User: My target is a phage protein from Idiomarina: MDLLSAIEDRLGQIQVSGKALFKRIDQAVDASTILDATQVRADGAFVVPIEDGAQSNERTTGRYSQLIRERFGVLIACRSVNDALGSTVNRRLAEMKRAVRSAIAGYEPGEPYESIVFEQGQLFEFRKGGVLWIDEFSVEYIYEGQS

My starting design is a 94-residue minibinder: HKLSSEEQDKKIKKLIKLLKEDKDDGSETIKILKSIEINEKNIDEIIKVLNELAKKLRSKKIKDKDFTKEKYNRYADILIEQNSKPSNVYEKSQ

Predicted complex (target, then binder):
């Protein structure tokens, strides 16, 4: 199973009050579409790969075994709206961050992957009409080579 | 209407300088952020500077001190809040 597609599907299942939270969900290959816009026009979530890392061989018997950590981000596009209706971008972004983290942290995308871990969140970019926020996650699996 | 255009420009120039230097604990930067009126005329420049800082943080070239990341996240929270106020929100009807 493709990890990023599994995450994308998981994000698409997020609902608040019976409605899908995000209007747009996509993967990093469409980051140029996000970057082409001068302002945020819709709430969206975009899965982006970040890096893969490997740790030392864990076995003492000489067989090849490596812990692999794959890192990815969920880029949240949060549209700015007028506060006159009692909602702020700050409150809406917090709800989006909570929903994404609740859906993805601890999620098991299937073999060979372990449970996904939330790592950190930070502002990605400001735009007219909204903000882009990125939550970063990691997932591990053990790669075993031939003896 | 509260500050003259000239007074706003001075505050924005000081804000940009503080953001680029990134040498203080952030208290003065935060005070200015809370006091200025962010509008269509000045937001492009503020966005550019903040996005330059965001790139530096993401590139991991800034020393990994909690102080630096916490300070930047605080700036983001304030700017998001200011961007949502009726006087500062950039609305385009469909």

Where does it sit?

Reply: All structures and outcomes here are predictions, untested by experiment. Binder helices 3 and 4 lie against the target strand spanning Gln122 to Arg127, including Leu123 and Phe126. They also reach the target's Lys128 loop and the helix bearing Val89 and Asn90. This design is our first reference, meaning the best so far, on which each mutant is built.

User: Binder Arg74, in helix 4, has no stable target contact. Does Arg74Lys reduce binding?

Reply: Yes, it reduces predicted binding. The mutant has no reliable placement on the target. The charge is unchanged, and the contacts offer no explanation.

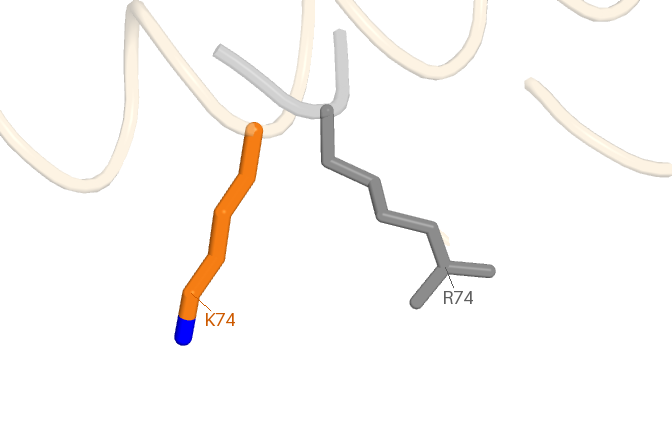
Arg74Lys, with no target residue near enough to draw; close-ups show old side chains in gray, new ones in orange and target residues in blue. In every panel, a dashed line is a polar contact in that particular model; a bond that most other predictions lack is treated as absent in the text.

User: Binder Leu57 grazes target Gln122, and binder Tyr72 rests against target Leu123. If Leu57Asp + Tyr72Met were made, would binding suffer?

Reply: No, it would be expected to hold about steady, so the reference stays. Asp57 still grazes Gln122, Met72 only brushes Leu123, and binder Ile80 loses its packing against target Phe126. Neither original side chain seems essential.

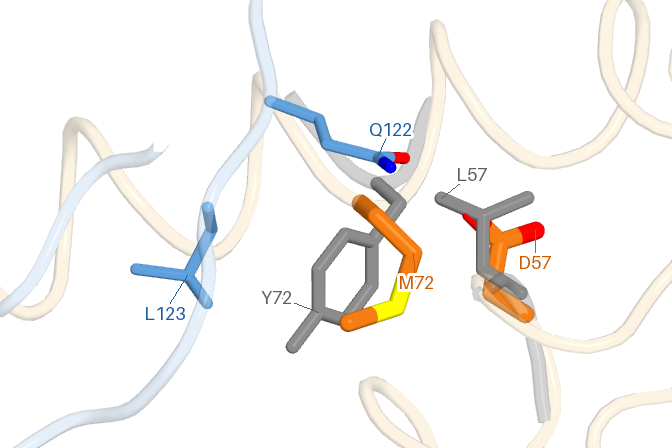
Leu57Asp + Tyr72Met beside target Gln122 and Leu123.

User: Binder Arg58 lies against target Phe124 and hydrogen-bonds to its backbone, while binder Leu57 skims target Gln122 and binder Glu91 has no lasting contact. So if I introduce Leu57Tyr + Arg58Glu + Glu91Arg, does binding go down?

Reply: Yes, predicted binding drops, and no convincing complex forms. Glutamate cannot donate arginine's hydrogen bond, which may matter, though any of the substitutions could contribute.

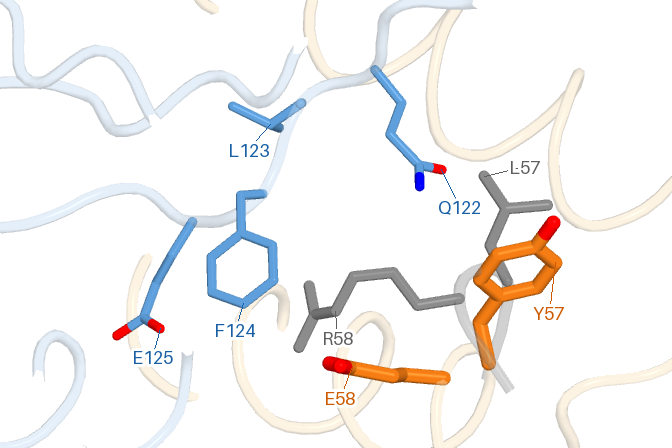
Leu57Tyr + Arg58Glu along target Gln122 to Glu125.

User: Binder Ala76 contacts target Leu123, and the backbone of binder Asn83 bonds to target Ser80. Does Arg58Tyr + Ala76Ile + Asn83Ile, again replacing the arginine at target Phe124, reduce binding?

Reply: Yes, modelled binding is weaker, and the binder's position becomes uncertain. Losing the arginine is again a plausible cause, but the effects cannot be separated.

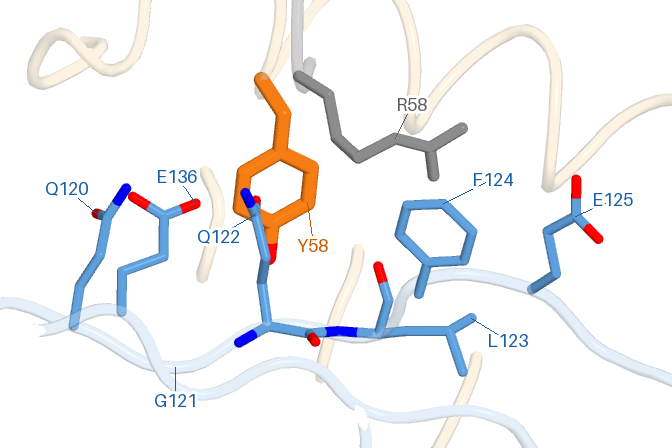
Arg58Tyr overlaid on the reference pose, near target Gln120 to Glu125 and Glu136.

User: Binder Glu81 has no steady target partner. If Arg58Leu + Glu81Asp were made, changing that same arginine, would binding suffer?

Reply: Yes, it is predicted to suffer, with no dependable docking. Every mutant replacing Arg58 has fared worse, suggesting that its hydrogen bond to the strand matters, although none changes it alone.

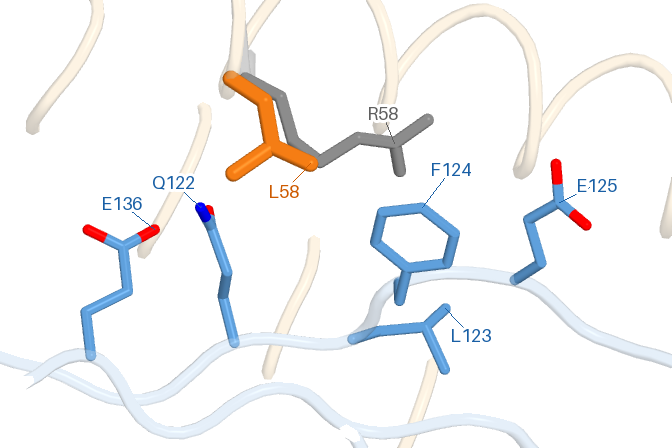
Arg58Leu overlaid on the reference pose, near target Gln122 to Glu125 and Glu136.

User: Binder Ile80 nestles among target Val89, Asn90, Leu93, Phe126 and Val131, while binder Asp77 brushes target Asn90. So if I introduce Asp77Asn + Ile80Val, does binding go down?

Reply: Yes, computed binding drops, leaving no clear bound arrangement. The shorter valine may underfill this largely hydrophobic pocket, though the lost charge could also contribute.

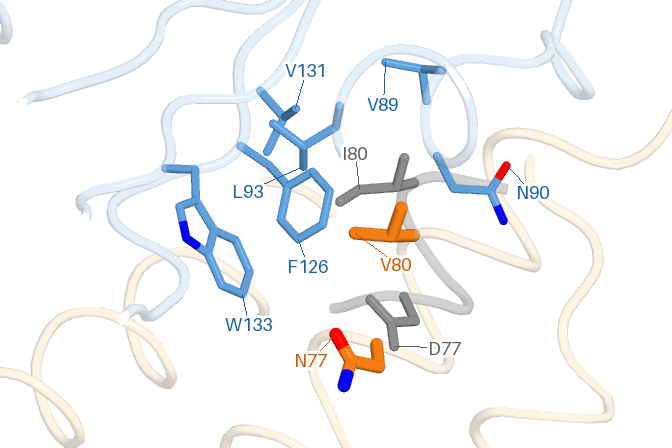
Asp77Asn + Ile80Val with target Val89, Asn90, Leu93, Phe126, Val131 and Trp133.

User: Binder Leu79 leans on target Phe126. Does Leu79Gly reduce binding?

Reply: Yes, it reduces predicted binding, and the binder cannot be placed with confidence. Glycine removes the side chain that meets the aromatic ring and probably loosens helix 4.

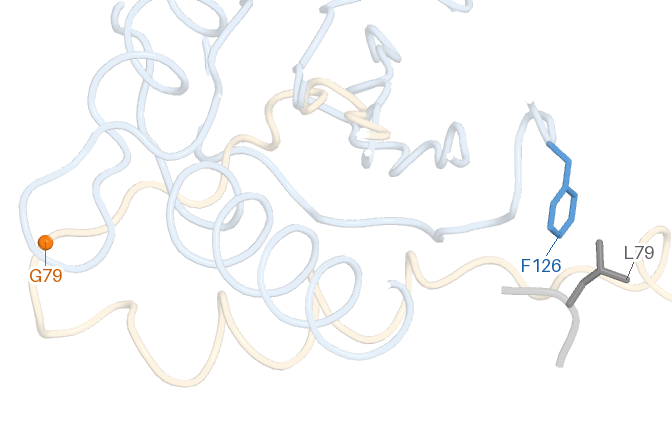
Leu79Gly overlaid on the reference pose beside target Phe126.

User: Binder Ile43 has no stable contact, binder Ala54 just reaches target Leu123 and Phe124, and binder Asp77 grazes target Asn90. If Ile43Tyr + Ala54Leu + Asp77Ser were made, would binding suffer?

Reply: No, predicted binding would actually improve greatly, and this becomes the reference. Leu54 packs against target Leu123 and Phe126, Tyr43 brushes target Phe126, Arg127 and Gly130, and Ser77 still grazes Asn90. Binder Asn51 gains packing against target Phe126, and binder Lys69 bonds to the backbone of target Gly121. Leucine plausibly fills hydrophobic space that alanine left empty, but its share of the gain is not isolated.

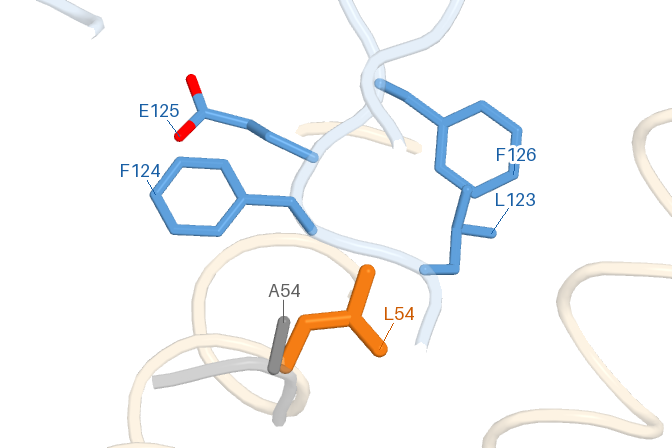
Ala54Leu against target Leu123 to Phe126.

User: Binder Asn73 skims target Leu123, and binder Ala76 now contacts target Leu123 and Phe126. So if I introduce Asn73Asp + Ala76Ile, does binding go down?

Reply: No, predicted binding goes up, and both join the reference. Ile76 rests on Leu123, while Asp73 has no lasting contact. Binder Tyr43 and Ile47 gain packing against target Lys128. Binder Arg58 gains a hydrogen bond to the backbone of target Leu123 but stops packing against Phe124, and binder Lys69 loses its bond to target Gly121. The pair may subtly reseat the helices.

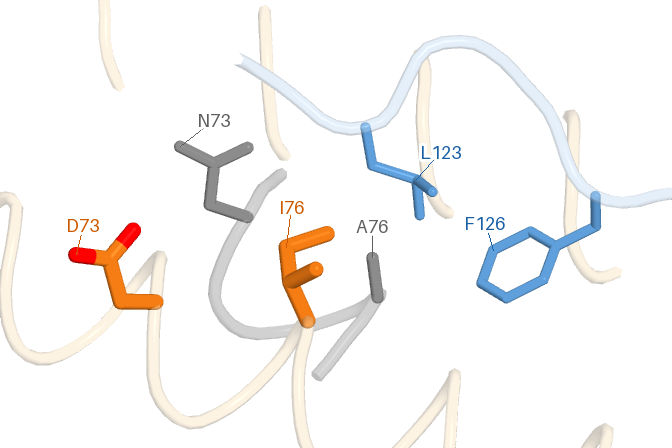
Asn73Asp + Ala76Ile near target Leu123 and Phe126.

User: Binder Ile47 now lies against target Arg127 and Lys128. Does Ile47Val reduce binding?

Reply: No, it increases modelled binding and is carried into the reference. Val47 keeps both contacts and adds target Phe126, while binder Asp44 gains packing against target Lys128. The smaller side chain probably lets helix 3 fit more snugly.

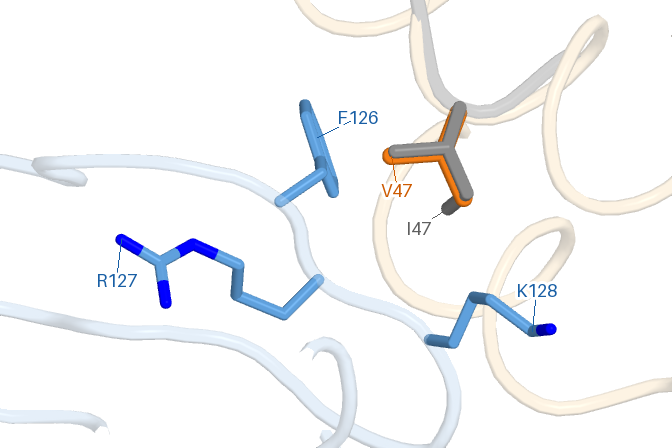
Ile47Val beside target Phe126, Arg127 and Lys128.

User: Binder Asn51 touches target Phe126 and hydrogen-bonds to its backbone. If Asn51Tyr were made, would binding suffer?

Reply: Yes, predicted binding would suffer badly. The binder shifts, Tyr51 merely grazes target Gln122, and binder Tyr43 and Asp44 stop packing against target Lys128. Tyr43 also loses a bond to the backbone of target Gly129. A bulky ring apparently cannot replace the compact amide at the strand's edge.

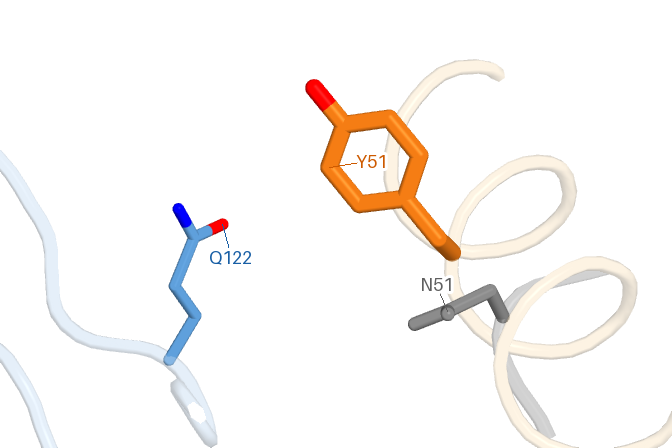
Asn51Tyr near target Gln122, with the old binder overlaid on the new pose.

User: Binder Ile76 rests on target Leu123. Binder Asn83 now contacts target Phe126 and bonds to the backbones of target Arg127 and Gly130, while binder Tyr90 has no steady partner. So if I introduce Ile76Leu + Asn83Asp + Tyr90Met, does binding go down?

Reply: Yes, computed binding drops sharply, with no trustworthy complex. Aspartate's side chain cannot donate hydrogen bonds to backbone carbonyls, a possible cause that is not tested alone.

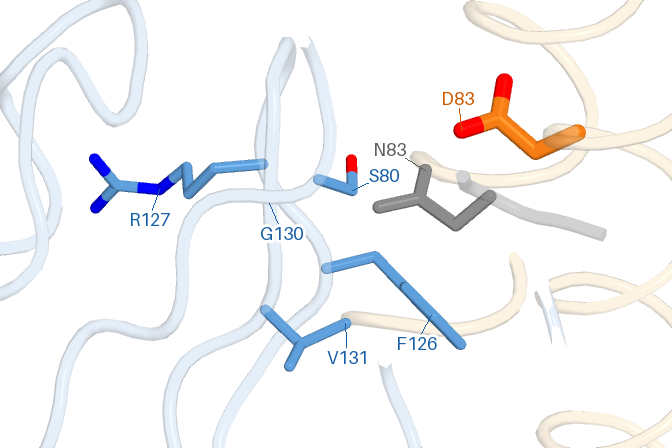
Asn83Asp among target Ser80, Phe126, Arg127, Gly130 and Val131.

User: Binder Ser87, in helix 5, makes no stable target contact. Does Ser87Lys reduce binding?

Reply: Yes, it greatly reduces predicted binding. No reliable placement emerges, and the contacts do not explain why.

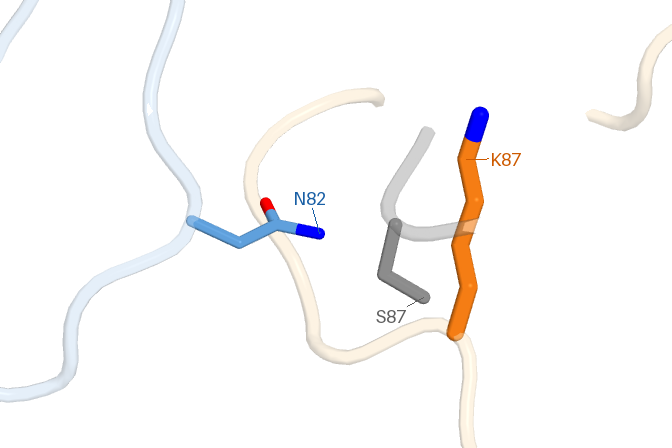
Ser87Lys near target Asn82.

User: Binder Ser84 sits against target Val89, while binder Ser87 lacks a partner. If Ser84Ala + Ser87Lys were made, would binding suffer?

Reply: Yes, it would be expected to suffer severely. Ala84 loses the contact, and Lys87 only brushes target Asn82. Since Ser87Lys is already very damaging alone, the cost of Ser84Ala is unclear.

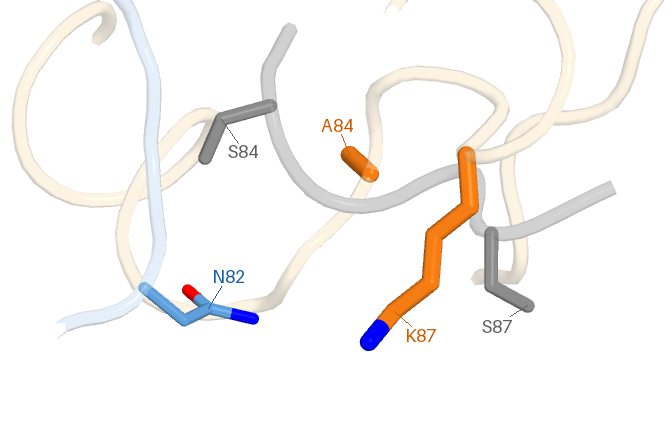
Ser84Ala + Ser87Lys near target Asn82, with the old binder overlaid on the new pose.

User: Binder Asp9, in helix 1, has no lasting target contact. So if I introduce Asp9Glu, does binding go down?

Reply: Yes, predicted binding drops steeply, and the docking becomes uncertain. Nothing in the contacts accounts for this.

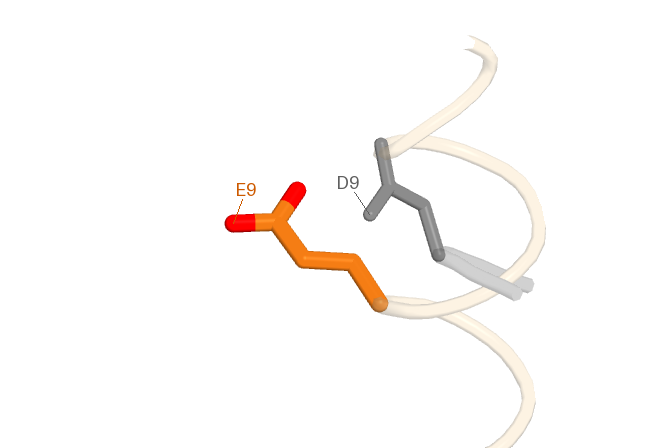
Asp9Glu, with no target residue near enough to draw.

User: Which design is best overall?

Reply: The reference carrying Ile43Tyr + Ile47Val + Ala54Leu + Asn73Asp + Ala76Ile + Asp77Ser has a confidently modelled interface and is predicted to bind far better than the start.

Its sequence is: HKLSSEEQDKKIKKLIKLLKEDKDDGSETIKILKSIEINEKNYDEIVKVLNELLKKLRSKKIKDKDFTKEKYDRYISILIEQNSKPSNVYEKSQ

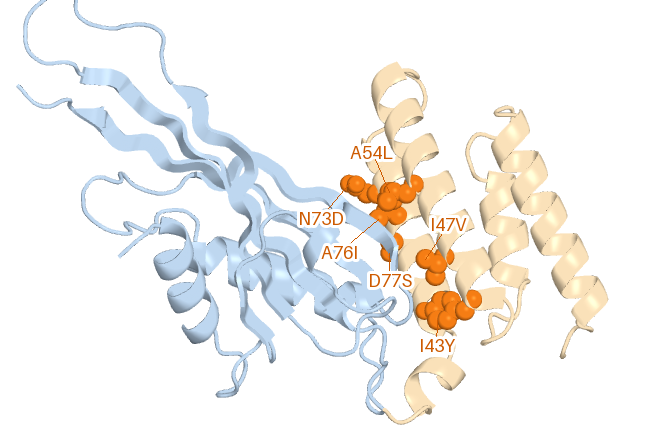
The final complex, with the target pale blue, the binder pale orange and side chains that differ from the start as orange spheres.

User: What does this target want from a binder?

Reply: The predictions favor fitted hydrophobic side chains around target Leu123 and Phe126, supplied by binder Val47, Leu50, Leu54, Ile76, Leu79 and Ile80. Bigger is not always better: valine beats isoleucine at 47, while the larger residues at 54 and 76 arrive only alongside other substitutions.

Around that core, they favor hydrogen bonds to the target backbone: binder Asn51 to Phe126, binder Arg58 to Leu123 and Phe124, binder Asn83 to Arg127 and Gly130, and binder Tyr43 to Gly129. Binder Asp44 forms a salt bridge with target Lys128, and binder Ser77 and Ser84 meet target Asn90 and Val89.

In the binder, they disfavor tyrosine at 51, glycine at 79 and lysine at 87, and less certainly replacing Arg58 or Asn83 or shortening Ile80. Even Arg74Lys and Asp9Glu lower predicted binding, so a position without target contacts is not automatically free to change.